# Binder mutations against a PorT family protein

The target is a PorT family protein from Flavobacteriia.

Target sequence: MEGPDSNTPRKSIVILLFLIPFITYSQYYQGLDIGLNSTTAEFNINGSSNSGRVTGFLVGYVYERDISDMLFLRLGLTFNRRTFEVNTIRGVTLYNEKYGSDAIEIPVNLGYYLNWNRRNFQFFIDAGFNIGYNNRAIVKNEDETVALDIGKDADIKRTAFGANGSMGLLIKKRLKVRLNYYYGLSNMANTDNYTWKNRTLSITLNYFLREKEVD

Starting binder: DDDEEDAAVTDEELREMYEQFMRDMERGGDPAEIRKMFWRLMRYFRKRGKKFAELRSEALFSYFAYSVRRSQQ

The two are predicted to dock like this:
Amino acid sequence: MEGPDSNTPRKSIVILLFLIPFITYSQYYQGLDIGLNSTTAEFNINGSSNSGRVTGFLVGYVYERDISDMLFLRLGLTFNRRTFEVNTIRGVTLYNEKYGSDAIEIPVNLGYYLNWNRRNFQFFIDAGFNIGYNNRAIVKNEDETVALDIGKDADIKRTAFGANGSMGLLIKKRLKVRLNYYYGLSNMANTDNYTWKNRTLSITLNYFLREKEVD
Amino acid sequence: DDDEEDAAVTDEELREMYEQFMRDMERGGDPAEIRKMFWRLMRYFRKRGKKFAELRSEALFSYFAYSVRRSQQ
């Protein structure tokens, strides 16, 4: 063993490394995040197919901390309503069903400022993962709504996991305009025979309520 | 309209309705009749709580897959 036990990753070391950006770097931002999204659901029986898109929304709170001049960490706590639709035609009649899910989500992203030395307008990209807790899910037509059961042995799983990536513009260290794409990785359906994975495009506005000066 | 059959449908009849629904989706039944049966099944399954939970989930996702395939044709 080339070093003492302190050289190996341990739970306390991982926790401490996660906390260092909070404590040691002087530049952080926190604020509100709101947006509109457009979701299609991917299913997989004998081949991939996607549903139609419907506008949903998100609202949340975001914390960002600069790790260096060009790198940042972004954490969020968001409520995300995703909705999609399926239209079926019989003769000349169009039938519509809408599916929706509400989730409390924690996105965790690492990002990069492409023009870090500019102060008024900074282009950025970020990427990471999103852990969600499904709070409510429904299917409805023009007359009725049916709630889906969530949890063990229910219609859908309580949790959802996905990857996400964003690009956009930070304006005067105060406002981010973000284009985000979410790619669901875990199956929301509680059966192996069917797949429900969301694919969500979002445009969001992120207003920072506070910033701390860089030394 | 509400379905007067809700109160009279036995568990055995409900299970047979489910099997016919699944067959109709596989074999190309009338899409309008399949949709009508789907919503009837959802109502019937809801009233029976967890007794038919697996059949309800299977019907739900089978219909979801069926509907999306048809919408893309």
């Amino acid at each position: 063993m080339e070093g003492p036990d302190s050289n190996t990753p341990r739970k306390s070391i991982v926790i401490l490394l996660f906390l260092i950006p909070f404590i040691t770097y002087s530049q952080y931002y926190q604020g509100l995040d709101i947006g509109l999204n457009s979701t299609t659901a991917e299913f997989n029986i004998n081949g991939s197919s996607n549903s139609g898109r419907v506008t949903g929304f998100l609202v949340g709170y975001v914390y960002e901390r600069d790790i260096s001049d060009m790198l940042f960490l972004r954490l969020g706590l968001t409520f995300n309503r995703r909705t999609f639709e399926v239209n079926t035609i019989r003769g000349v009649t169009l039938y519509n069903e809408k599916y929706g899910s509400d989730a409390i989500e924690i996105p965790v992203n690492l990002g990069y400022y492409l023009n870090w030395n500019r102060r008024n307008f900074q282009f950025f990209i970020d990427a990471g993962f999103n852990i969600g807790y499904n709070n409510r899910a429904i299917v409805k037509n023009e007359d009725e709504t049916v709630a889906l059961d969530i949890g063990k042995d229910a219609d859908i799983k309580r949790t959802a996991f996905g990857a996400n990536g964003s690009m956009g513009l930070l304006i005067k260290k105060r406002l981010k305009v973000r284009l985000n794409y979410y790619y669901g990785l875990s199956n929301m359906a509680n059966t192996d025979n069917y797949t429900w994975k969301n694919r969500t495009l979002s445009i969001t506005l992120n207003y920072f309520l506070r910033e701390k000066e860089v030394d | 309209d509400d379905d007067e059959e809700d109160a009279a449908v036995t568990d055995e009849e409900l299970r047979e309705m489910y099997e016919q629904f699944m067959r109709d989706m596989e074999r190309g039944g009338d899409p309008a009749e399949i949709r009508k049966m789907f919503w009837r099944l959802m109502r019937y399954f809801r009233k029976r709580g967890k007794k038919f939970a697996e059949l309800r989930s299977e019907a739900l996702f089978s219909y979801f897959a069926y509907s999306v395939r048809r919408s893309q044709q």

All structures and mutation effects here are computed predictions, not measurements.

## Candidate 1

Problem: Would you keep or drop the mutation of tryptophan 39 to tyrosine, in the binder's helix 3?

Solution: Either way; predicted binding hardly shifts. Both rings hydrogen-bond to the target's Glu97 and lie against its Lys140, Asn141, Glu144 and Val146. Tyrosine loses contact with target Val139, but binder Phe38 picks it up, perhaps compensating. The starting design remains the parent, from which the next candidate is made.

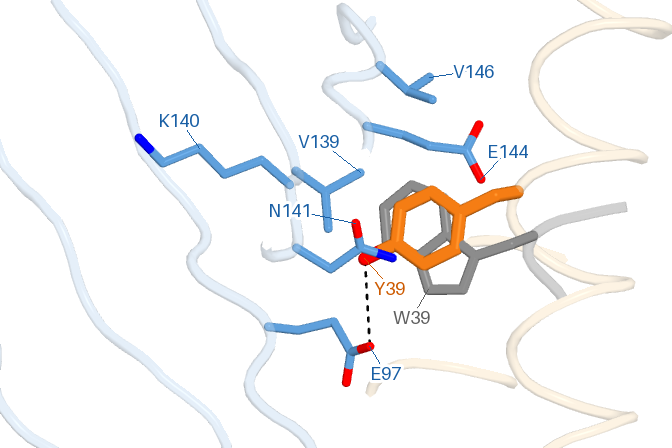
Tryptophan 39 (old, gray) to tyrosine (new, orange), with target residues including Glu97 and Val139 in blue. Throughout, dashed lines are the polar contacts of just the one model drawn; the text follows the consensus of the predictions, so the two can differ.

## Candidate 2

Problem: With phenylalanine 61 to valine and phenylalanine 64 to tryptophan, both in helix 4, does the candidate retain less affinity than the parent?

Solution: Yes, it is predicted to retain far less, and is dropped. The parent's two rings meet an aromatic target surface that includes Tyr194, Trp196, Phe43 and Tyr99. The candidate cannot be placed reliably. Valine may be too small or tryptophan too bulky, but neither is tested alone.

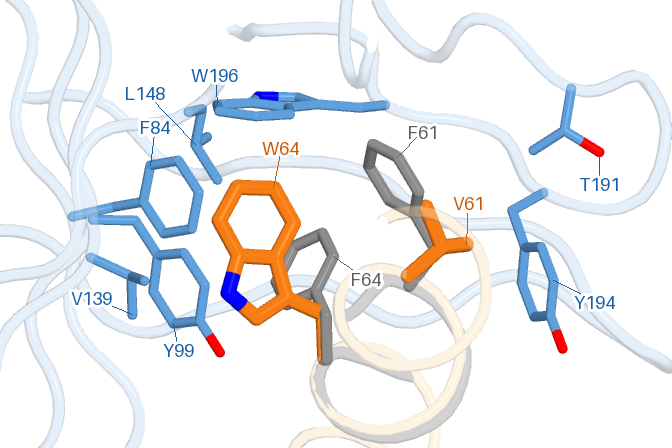
Phenylalanine 61 to valine and phenylalanine 64 to tryptophan, overlaid on the parent's pose near target Phe84, Tyr99, Tyr194 and Trp196.

## Candidate 3

Problem: Does phenylalanine 64 to leucine tighten or loosen the modelled complex?

Solution: It tightens the modelled complex, and this candidate becomes the parent. Leucine keeps the target's Phe43 and Tyr99 but gives up its Phe84 and Val86. Lost contacts do not explain a gain, though a smaller hydrophobic side chain may fit more comfortably.

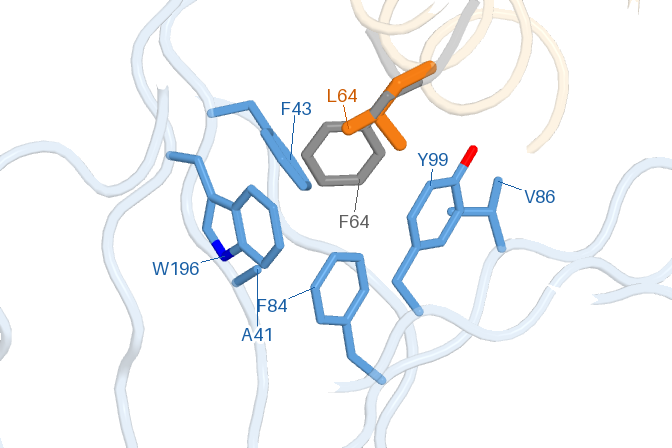
Phenylalanine 64 to leucine among target Phe43, Phe84, Val86 and Tyr99.

## Candidate 4

Problem: Would you keep or drop arginine 35 to lysine, in helix 3?

Solution: Drop it; predicted binding suffers badly, and no dependable pose emerges. Arginine rests on the target's Tyr95, hydrogen-bonds to its Asn96 backbone and forms salt bridges with its Glu97 and Glu142. Lysine preserves the charge but lacks the flat, branched tip that probably lets arginine serve all these partners.

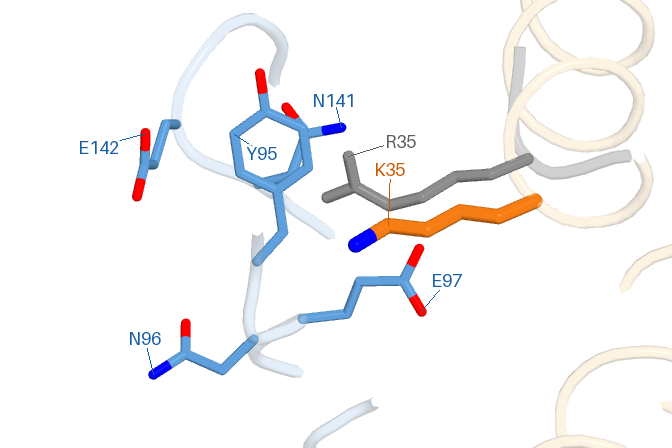
Arginine 35 to lysine beside target Tyr95, Asn96, Glu97 and Glu142.

## Candidate 5

Problem: Does serine 71 to leucine, near the end of helix 4, leave less affinity than the parent has?

Solution: Yes, predicted affinity falls, so serine stays. It only grazes the target's Val86, Asn87 and Thr88, whereas leucine settles against target Ile89. That new hydrophobic contact looks favorable and leaves the loss unexplained.

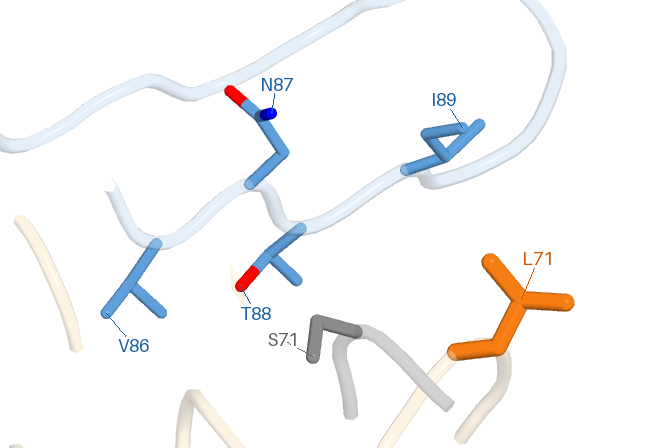
Serine 71 to leucine along target Val86 through Ile89.

## Candidate 6

Problem: Does leucine 64 to lysine tighten or loosen the computed complex?

Solution: It greatly loosens the computed complex, leaving the binder's placement uncertain. Leucine sits against the target's Phe43 and Tyr99, where burying a charged amine is probably costly. The parent keeps Leu64.

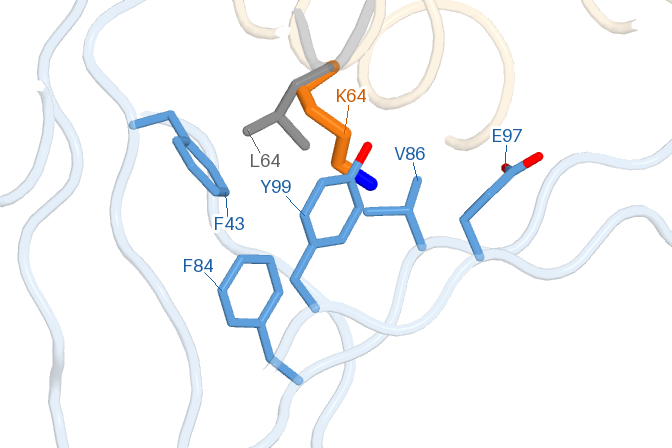
Leucine 64 to lysine, overlaid on the parent's pose near target Phe43 and Tyr99.

## Candidate 7

Problem: Would you keep or drop arginine 35 to phenylalanine together with tyrosine 63 to threonine?

Solution: Drop the pair; expected binding suffers severely, with no trustworthy pose. In the parent, Arg35 on helix 3 and Tyr63 on helix 4 both make polar contacts with target Glu97. Phenylalanine cannot form a salt bridge, and threonine may be too short to reach. Their separate effects are unknown.

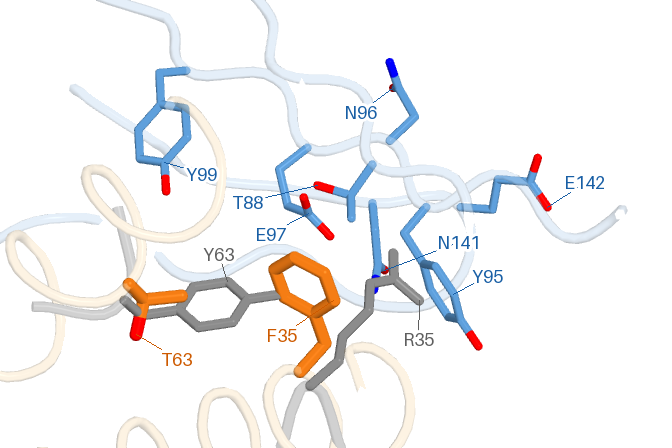
Arginine 35 to phenylalanine and tyrosine 63 to threonine around target Tyr95, Glu97 and Glu142.

## Candidate 8

Problem: With aspartate 30 to glutamate and glutamate 58 to histidine, does the candidate retain less affinity than the parent?

Solution: Yes, it is predicted to retain less, and is set aside. Asp30, in a binder loop, forms a salt bridge with target Arg90 that the longer glutamate fails to maintain. In helix 4, histidine trades a hydrogen bond with target Tyr194 for contact with target Thr191. Either lost interaction could matter.

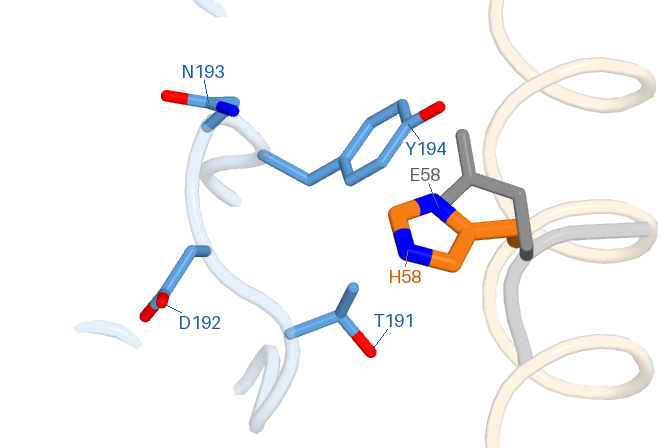
Glutamate 58 to histidine near target Thr191 and Tyr194.

## Candidate 9

Problem: Does valine 68 to serine, in helix 4, tighten or loosen the modelled complex?

Solution: It loosens the modelled complex, so valine stays. Valine nestles against the target's Phe43, Ile45 and Val86. Small, polar serine merely skims this area, probably leaving a hydrophobic patch poorly covered.

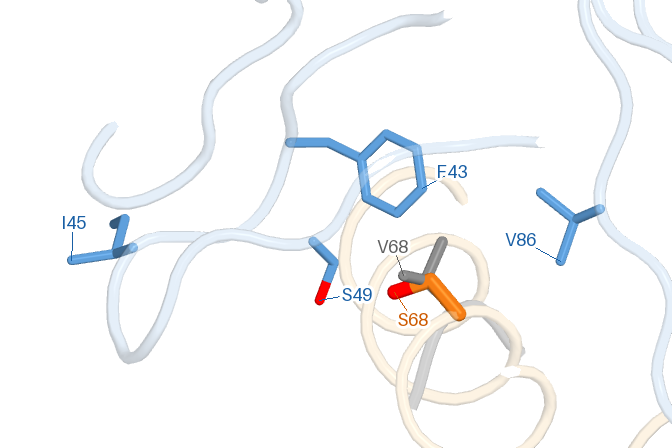
Valine 68 to serine facing target Phe43, Ile45, Ser49 and Val86.

## Candidate 10

Problem: Would you keep or drop leucine 60 to arginine combined with leucine 64 to phenylalanine?

Solution: Drop them; predicted binding falls sharply, and the pose becomes unreliable. The starting design accommodates Phe64, so suspicion falls on Arg60, the only difference from that design. Leu60, in helix 4, lies against the target's Leu148 and Asp155, and a long, charged replacement may fit poorly despite the nearby acid.

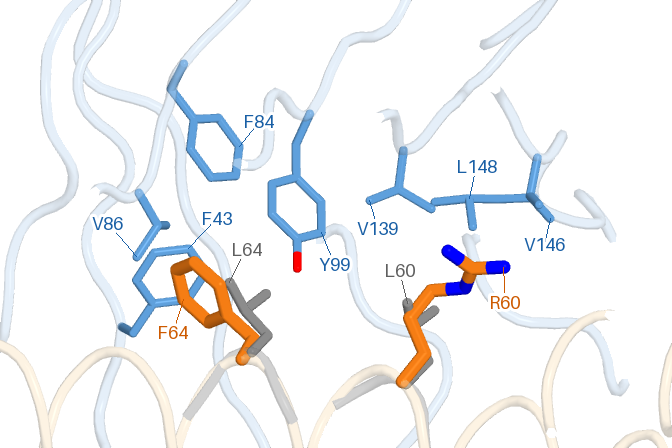
Leucine 60 to arginine and leucine 64 to phenylalanine, overlaid on the parent's pose near target Phe43, Tyr99 and Leu148.

## Candidate 11

Problem: Do arginine 35 to glycine and arginine 43 to lysine, both in helix 3, leave less affinity than the parent has?

Solution: Yes, computed affinity is lower, and neither is kept. Glycine abandons the whole Arg35 network, while lysine loses the salt bridge to target Glu144. Both losses plausibly contribute. The contacts do not explain why this pair does less harm than lysine alone at position 35.

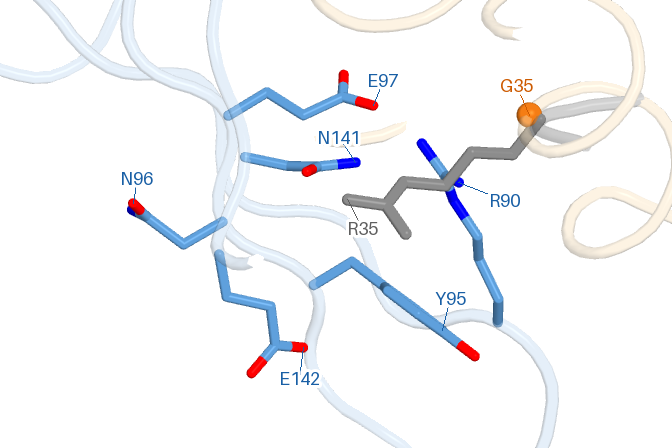
Arginine 35 to glycine near target Arg90, Tyr95, Glu97 and Glu142.

## Candidate 12

Problem: Do arginine 35 to tyrosine and arginine 46 to valine tighten or loosen the predicted complex?

Solution: They loosen the predicted complex, so the parent stands. Tyrosine still rests on the target's Tyr95 and Glu97 and hydrogen-bonds to its Asn141, but the salt bridges vanish. Binder position 46, also in helix 3, only brushes the target before and after. Position 35 is thus the likelier cause, though it is not isolated.

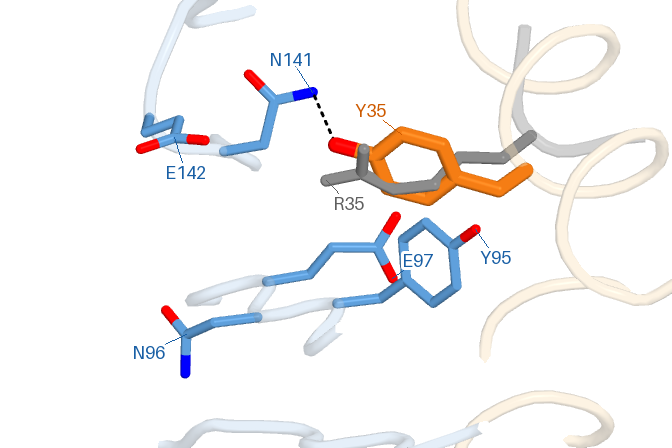
Arginine 35 to tyrosine beside target Tyr95, Glu97 and Asn141.

## Candidate 13

Problem: Would you keep or drop proline 31 to phenylalanine, at the start of helix 3?

Solution: Keep it; predicted binding improves greatly, making this the parent. Proline contacts target Arg90, while phenylalanine reaches the target's Thr88 and Tyr95. Its broad ring probably covers these strand residues better. A backbone hydrogen bond also appears between binder Arg70 and target Arg90.

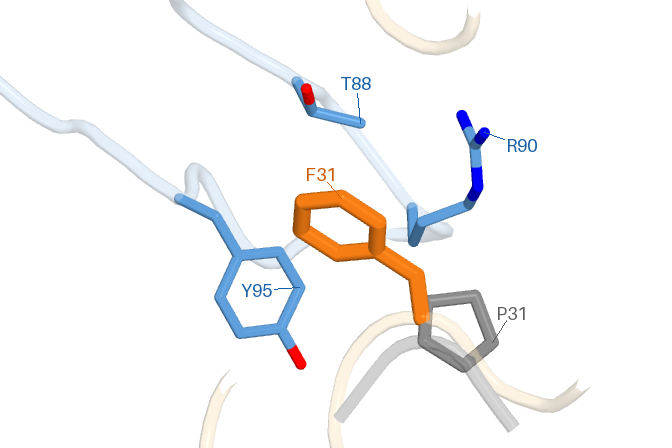
Proline 31 to phenylalanine with target Thr88, Arg90 and Tyr95.

## Candidate 14

Problem: With tyrosine 44 to isoleucine and serine 57 to arginine, does the candidate retain less affinity than the parent?

Solution: No, it is predicted to hold more, and both mutations carry forward. Ser57, in helix 4, hydrogen-bonds to target Asp155. Arginine lies along that residue and reaches further, bonding to the target backbone at Asp153, Ala154 and Asn190, although binder Glu58 loses its bond to target Tyr194. Position 44, in helix 3, makes no lasting target contact either way. Arg57 is the more plausible contributor, but is never tested alone.

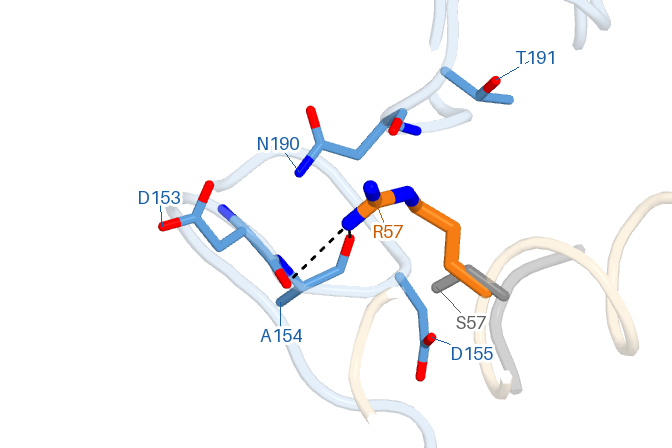
Serine 57 to arginine near target Asp153, Ala154, Asp155 and Asn190.

## Candidate 15

Problem: Does arginine 70 to asparagine, in helix 4, tighten or loosen the modelled complex?

Solution: Neither; modelled binding is about the same, so the parent stays. Asparagine replaces a positive charge close to target Arg90 with a hydrogen bond to it. Meanwhile, binder Gln72 loses its bond to target Ser49, which may offset any benefit.

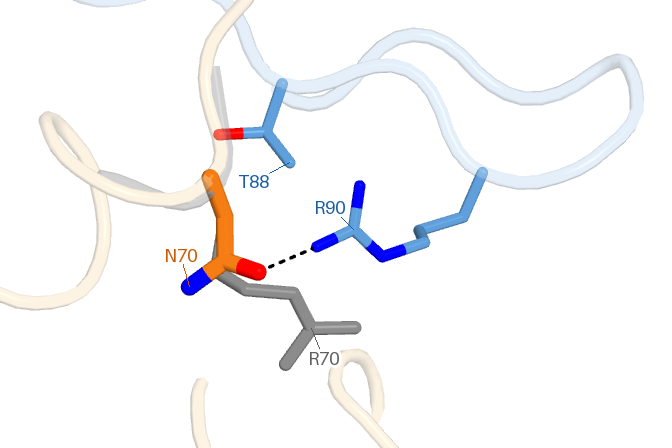
Arginine 70 to asparagine beside target Thr88 and Arg90.

## What this target wants

Candidate 14 is the best overall, with far better predicted binding than the start. It carries proline 31 to phenylalanine, tyrosine 44 to isoleucine, serine 57 to arginine and phenylalanine 64 to leucine.

Final binder: DDDEEDAAVTDEELREMYEQFMRDMERGGDFAEIRKMFWRLMRIFRKRGKKFAELRREALFSYLAYSVRRSQQ

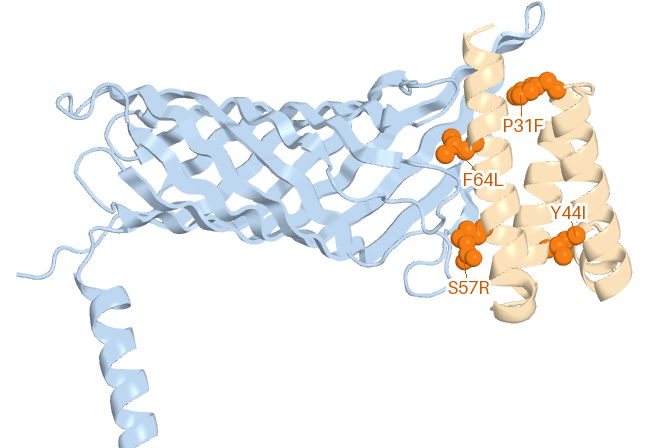
The final complex, with the target pale blue, the binder pale orange and side chains that differ from the start as orange spheres.

On the binder's helix 3, the predictions favor phenylalanine at 31 against target Tyr95, and arginine at 35 to bridge target Glu97 and Glu142. Position 39 accepts either tryptophan or tyrosine, both rings that can hydrogen-bond.

On helix 4, they favor a hydrophobic face of Leu60, Phe61, Leu64 and Val68, with leucine preferred to phenylalanine at 64. Beside it, the best design uses Arg57 to bond to the target's loop backbone and Tyr63 to reach target Glu97.

The predictions argue against replacing Arg35, even with lysine, and against positive charge at 60 or 64, serine at 68 or leucine at 71.